# Side-chain swaps in a nanobody against a Pantoea fimbrial protein

The target is a fimbrial protein from an unclassified Pantoea.

Target sequence: MRSEIINREIMAIWLKSEGSRMQLSALFSGAGLGLACVLLTHSPANASSASAQINFSGTLVYPVPCTFNSAQLDVDLGDMVTTEIDGSNYRVDIDPGMDCTNAANDQLRLRFTGLPASDATLLQTNVNGFAMQFSQGTGNTKLDLNSWHNFDRNAIPVLRVVPVKESSAVLTPGAITALATLQIEYQ

Starting nanobody, numbered sequentially along the chain: QVQLVETGGGLVQAGGSLRLSCAASGNIFSINDMGWFRQAPGKQRELVAAIPRVGLTNYADSVKGRFTISRDNTKGSVYLQMNSLKPEDTAVYYCAALAEGSDGSLSTYWGRGTQVTVSS

The predicted pose of the binder on its target:
């Protein structure tokens, strides 16, 4: 399975085969043939035994919990008026096309990752003093950057982003760009 | 844990070029995004360039077309090629990396910084 767009953790499990070396000598310990056993104790072991250790290894992995429509998600916030940035205006939906039907269980978690602004819960942009805030659901509950948030496979949250200005920032006109990654893992 | 060490700073004439390198050590496989920030005297630290493990790079408007960020994921290294340098680029340049701790949280790790001085 080659590279999905999201960081995955693979659980490696070591399976070790214990060599089955049942020595035939243990089978003779119960034999009551004392006279024959005495004579055989001095046979040189010209019938050499050969043994080899066999090691088995491999990796068991879970399936990826979710898939996305593409490896890259472009979100266009449109034209934004510098004086109207208030933490609510210009909020847009993030629709990665999550399909979690192949997940191994229902208990998942998501995280938006990226380099933080001066407020570590907000995403850094190319413009100093201008950051992005992620949120989920109808109440726009804040999703702290770089932190895991639990969700159930059967209740995939609506994801959104909104621009935020530092209180002391003076914004100048210009293009805004920001980079983030959406990750999904099992809890 | 991750430690970051910047190299390649120094004094350069305007119009010149400089290449910064940042080497990570420790758990380099836990590194996500990396980037370069800078701080000039009397100013706040600002983003210069950011590079995720996969995908688009992001540049401050003031450096687009002149600076190029790149990374080597097998070494945990990030680089900043700075061309057509201007006196306004004079600053301490910091390497930054997001890295996952044992508790699954991401933290930002910073290098000590390297001075870049561009003379006219």

All structures are computed, and every effect on binding is a prediction drawn from the modelled interface, not a measurement.

## Ser102Tyr

Ser102Tyr, in CDR3, is predicted to improve binding greatly. Serine has no consistent partner, whereas the longer tyrosine just reaches target Arg2. So light a contact hardly explains the gain, especially as binder Glu100 also comes near the like-charged target Glu185. This variant becomes the incumbent, the design on which further swaps are made.

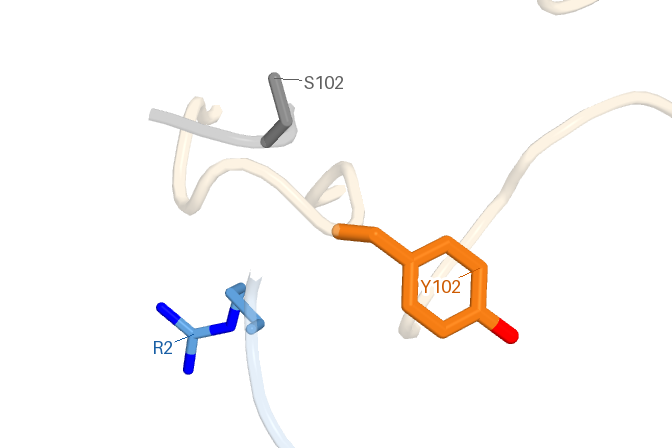
Ser102Tyr beside target Arg2, with the old side chain in gray, the new one in orange and the target in blue. Each close-up shows one of several predicted models, with close polar atoms joined by dashes; the description keeps to bonds found in a majority of the models.

## Pro52Ala

The predicted effect of Pro52Ala, in CDR2, is positive. Proline rests against target Leu179, which alanine only grazes, and binder Glu100 no longer sits close to target Glu185. Reduced repulsion or a freer backbone may account for the benefit. The swap is carried forward.

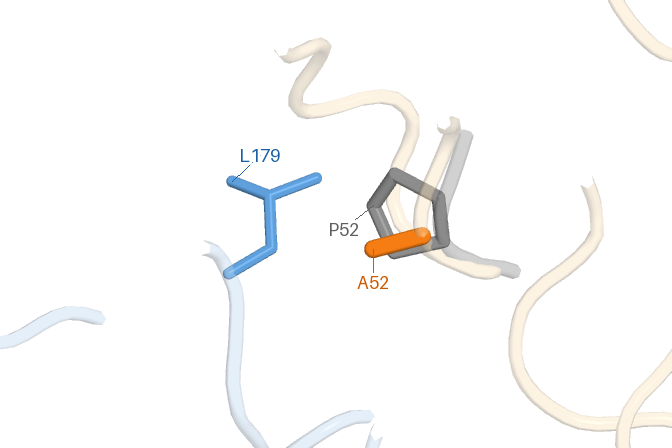
Pro52Ala next to target Leu179.

## Asp33Tyr

Asp33Tyr, in CDR1, is expected to make little difference. Aspartate contacts target Leu115; tyrosine also reaches Thr113, Gly114 and Leu179 and hydrogen-bonds to Ala180 and Thr181. Meanwhile binder Asp61 loses its hydrogen bond to target Asn126. The broader footprint brings no net advantage, and Asp33 stays.

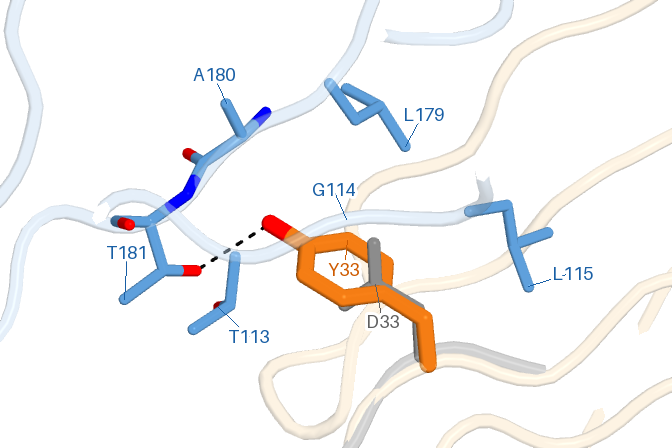
Asp33Tyr among target Thr113, Gly114, Leu115, Leu179, Ala180 and Thr181.

## Arg53Val and Leu106Tyr

Together, Arg53Val in CDR2 and Leu106Tyr in CDR3 are predicted to impair binding severely. Valine gives up a faint contact with target Arg2. Tyrosine keeps leucine's target partners, Arg111, Thr113 and Asn146, and adds a hydrogen bond to Gln183, but binder Phe37 leaves target Leu115. This variant cannot separate the two swaps, and neither is kept.

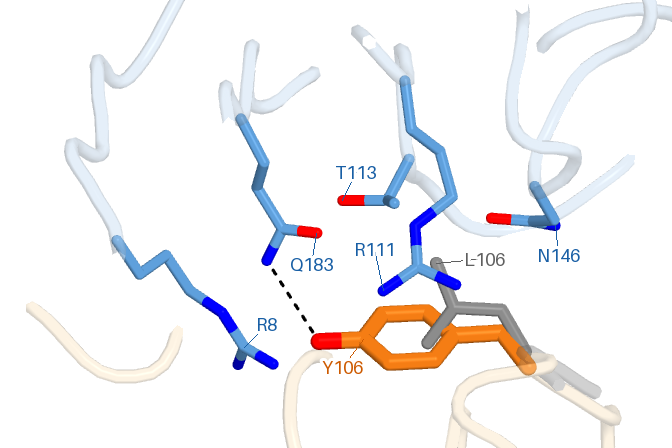
Leu106Tyr with target Arg8, Arg111, Thr113, Asn146 and Gln183.

## Gly35Ser

Gly35Ser, in CDR1, has a strongly negative predicted effect. Both residues only brush target Leu115, but binder Thr108 loses contact with target Pro116. Even a small side chain here may disturb neighboring residues. The incumbent is unchanged.

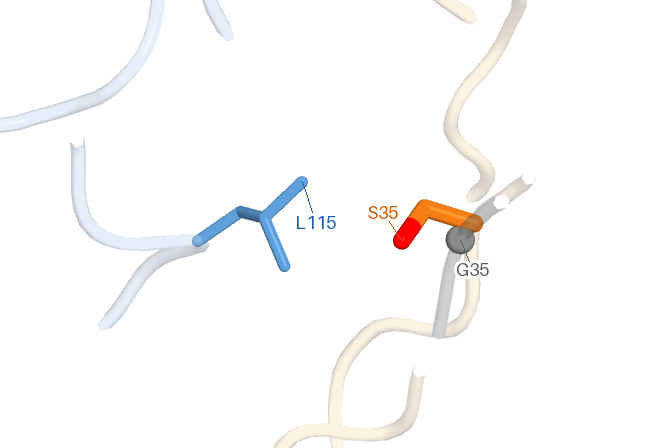
Gly35Ser near target Leu115.

## Asn58His

In CDR2, Asn58His is expected to hurt badly. Asparagine hydrogen-bonds to both the backbone and side chain of target Thr177 and lies against Leu179. Histidine adds contacts with target Trp14 and Ala178 but loses the backbone bond, which its rigid ring may be unable to compensate for. The swap is dropped.

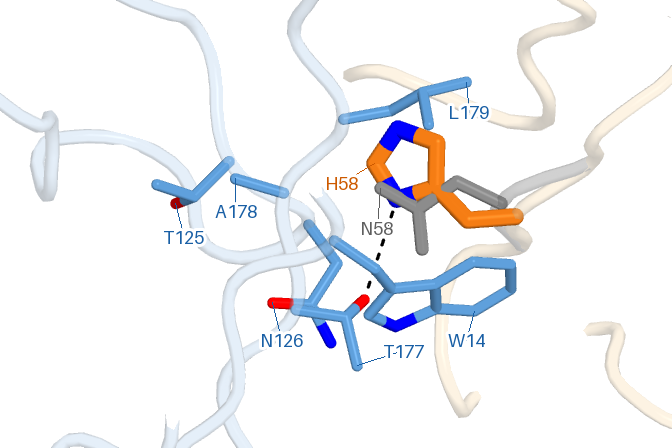
Asn58His with target Trp14, Thr177, Ala178 and Leu179.

## Leu98Tyr

Leu98Tyr, in CDR3, is predicted to impair binding sharply. Leucine nestles against target Thr113, Gly114 and Asn146. With tyrosine the complex cannot be modelled reliably, so crowding by the ring is only a possible explanation. The incumbent retains leucine.

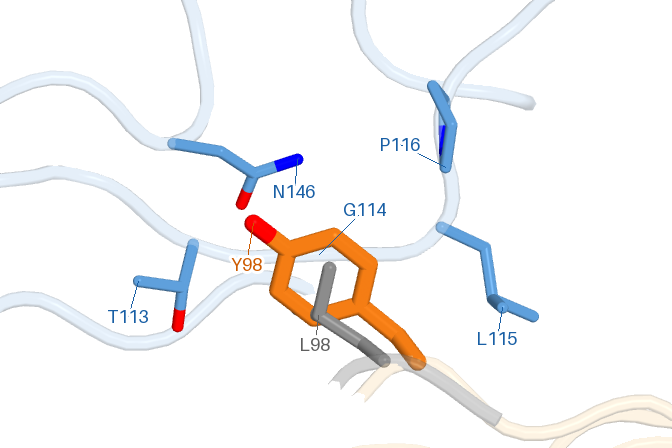
Leu98Tyr with target Thr113 to Pro116 and Asn146.

## Arg53Gly

The predicted effect of Arg53Gly, in CDR2, is neutral. Removing the side chain costs only a glancing contact with target Arg2. This tolerance hints that Leu106Tyr drove the earlier paired loss, although valine need not behave like glycine. Arg53 remains.

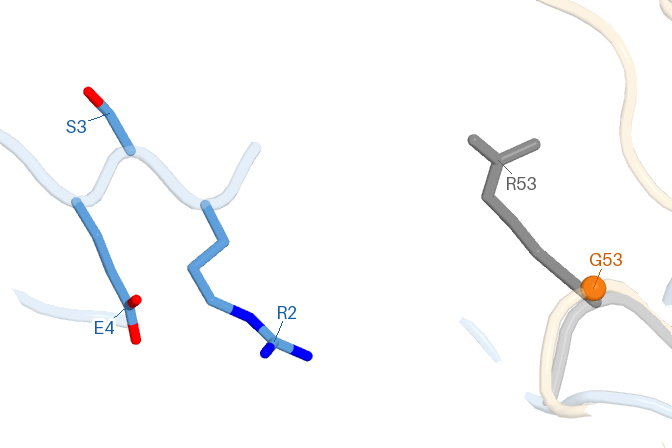
Arg53Gly near target Arg2, Ser3 and Glu4.

## Gly35Trp

Gly35Trp, in CDR1, is expected to hurt greatly. Where glycine skims target Leu115, tryptophan presses against it and Gly114, and the nanobody shifts. Binder Asp33 trades target Leu115 for a hydrogen bond to Thr113, while framework Phe37 and Leu47 both lose target Gln124. Taken with serine, this suggests little room for a side chain, and glycine stays.

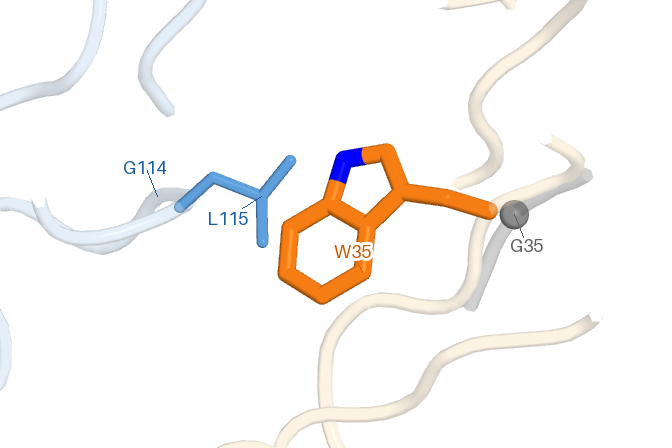
Gly35Trp beside target Gly114 and Leu115.

## Leu98Phe

For Leu98Phe, in CDR3, the predicted effect is strongly negative. No dependable binding arrangement emerges to compare with leucine's fit against target Thr113, Gly114 and Asn146. Because phenylalanine lacks tyrosine's hydroxyl, the shared ring is the likelier problem. The variant is set aside.

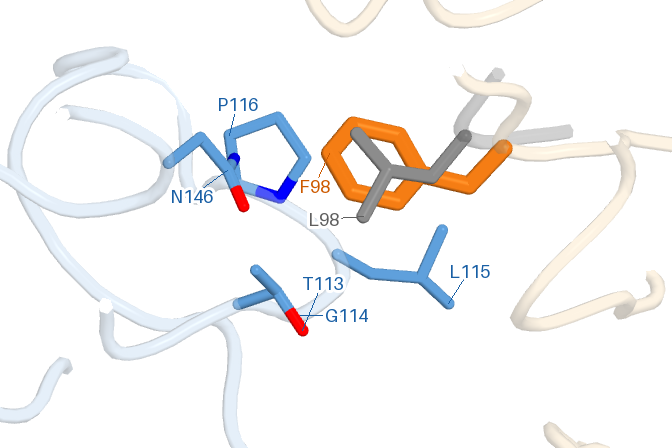
Leu98Phe with target Thr113 to Pro116 and Asn146.

## Asn32Gly and Asn58Met

Combining Asn32Gly in CDR1 with Asn58Met in CDR2 is predicted to improve binding. Glycine sheds marginal contacts with target Thr113 and Gln183. Methionine forfeits the hydrogen bonds to target Thr177 but spans Gln124 to Asn126 and Thr177 to Leu179, plausibly because its flexible, nonpolar chain can follow both segments.

Target Asn126 loses its bond to binder Asp61 and instead engages binder Leu47 and the Tyr59 backbone. The backbone of binder Tyr102 now bonds to target Arg2, while binder Phe37 loses target Leu115. Both swaps enter the incumbent, with their separate contributions unknown.

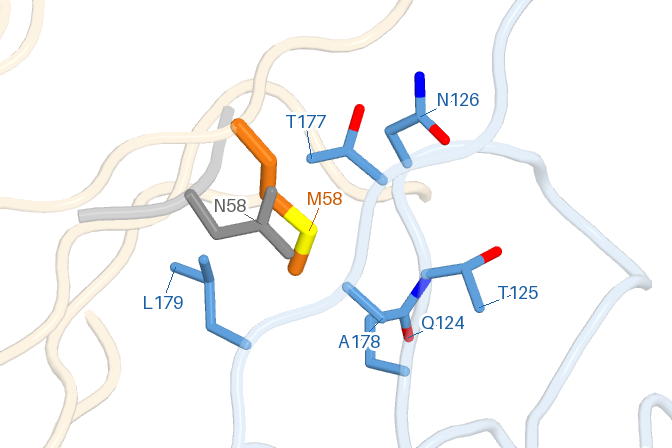
Asn58Met with target Gln124 to Asn126 and Thr177 to Leu179.

## Met58Tyr

Met58Tyr, in CDR2, is expected to hurt. Tyrosine retains most of methionine's contacts and hydrogen-bonds to the backbone of target Gln124. However, the backbone bonds from binder Tyr59 and Tyr102 disappear, and binder Leu56 exchanges target Gln72 for Leu179. As with histidine, a ring seems to fit awkwardly here. Methionine is retained.

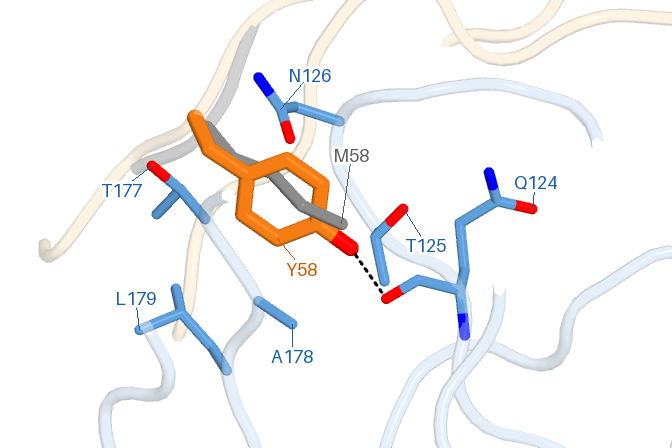
Met58Tyr with target Gln124 to Asn126 and Thr177 to Leu179.

## Leu106Pro

Leu106Pro, in CDR3, is predicted to impair binding severely. Proline holds on to target Arg111 but loses Thr113 and Asn146, and binder Tyr102 no longer bonds to target Arg2. Shorter reach and a constrained backbone could both contribute. The incumbent stands.

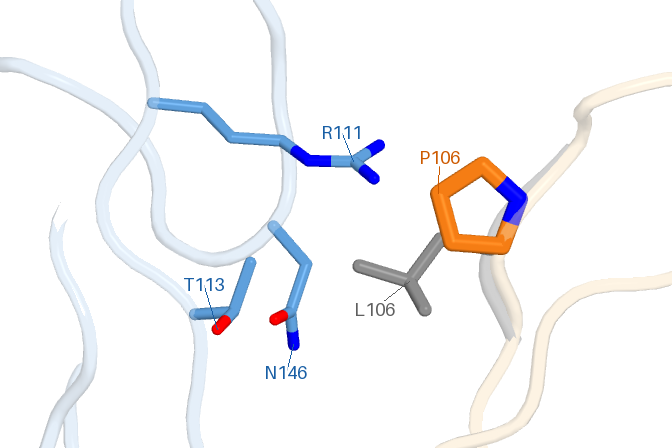
Leu106Pro with target Arg111, Thr113 and Asn146.

## Leu56Trp

Leu56Trp, in CDR2, leaves predicted binding essentially unchanged. Both side chains contact target Gln72, but tryptophan meets Leu179 in place of Trp14. Binder Glu46 gains a contact with target Asn128, while binder Tyr102 loses its bond to target Arg2. These changes may cancel out, and the swap is not adopted.

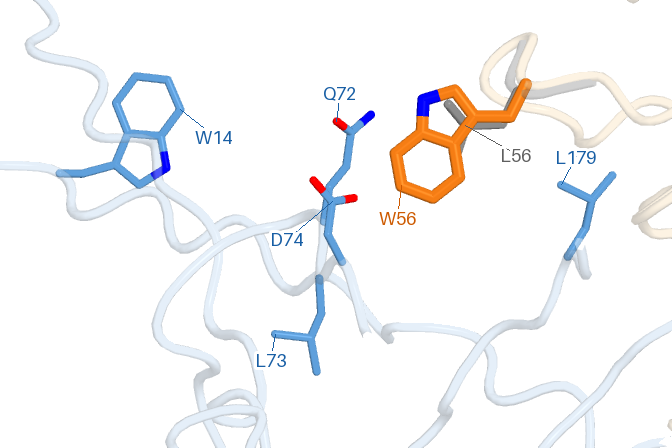
Leu56Trp with target Trp14, Gln72 to Asp74 and Leu179.

## Leu98Ser and Thr108Asn

The CDR3 pair Leu98Ser and Thr108Asn has a negative predicted effect. Serine loses leucine's contacts with target Thr113, Gly114 and Asn146 and merely grazes Leu115, whereas asparagine preserves threonine's contact with target Pro116. Binder Tyr102 again loses its backbone bond. The missing leucine contacts are a plausible cause, though neither swap is tested alone. Both are discarded.

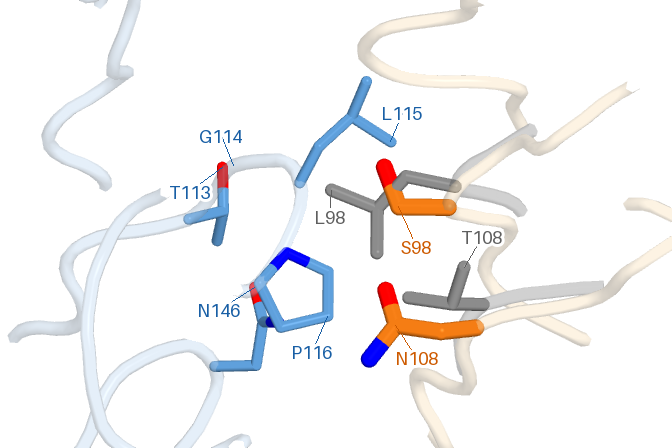
Leu98Ser and Thr108Asn with target Thr113 to Pro116 and Asn146.

## The final design and the target's preferences

The best design carries Asn32Gly, Pro52Ala, Asn58Met and Ser102Tyr. It is predicted to bind far better than the starting nanobody, through a confidently modelled interface.

Final sequence: QVQLVETGGGLVQAGGSLRLSCAASGNIFSIGDMGWFRQAPGKQRELVAAIARVGLTMYADSVKGRFTISRDNTKGSVYLQMNSLKPEDTAVYYCAALAEGYDGSLSTYWGRGTQVTVSS

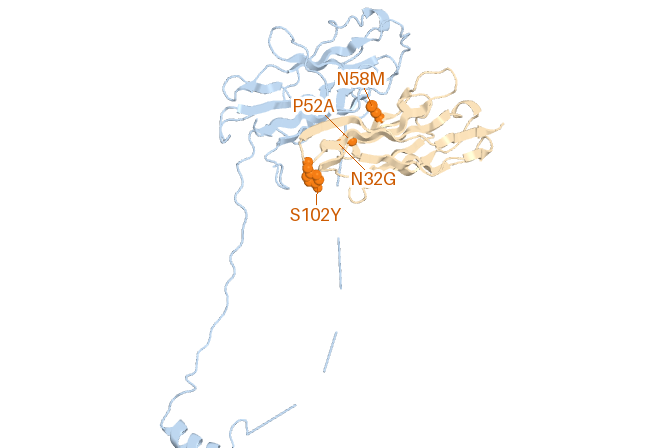
The final complex, with the target in pale blue, the binder in pale orange and side chains that differ from the start as orange spheres.

The predictions favor medium-sized, nonaromatic hydrophobic side chains at the main contacts. Binder Leu98 and Leu106 cover the target around Thr113 and Asn146, and Met58, introduced alongside Gly32, bridges the target's Gln124 loop and Thr177 strand. They also favor tyrosine at binder position 102, alanine at 52 and glycine at 35.

Other modelled contacts are untested by swaps: binder Glu100 forms salt bridges with target Arg8 and Arg111, and framework Phe37, Glu46 and Leu47 meet the target loop from Gln124 to Asn128. Binder positions 33, 53 and 56 accept the single swaps tried, without benefit.

The predictions argue against rings at binder positions 58 and 98, added bulk at 35 and proline at 106, and less certainly against serine at 98 and tyrosine at 106. They favor side chains that suit the surrounding interface over those that simply touch more of the target.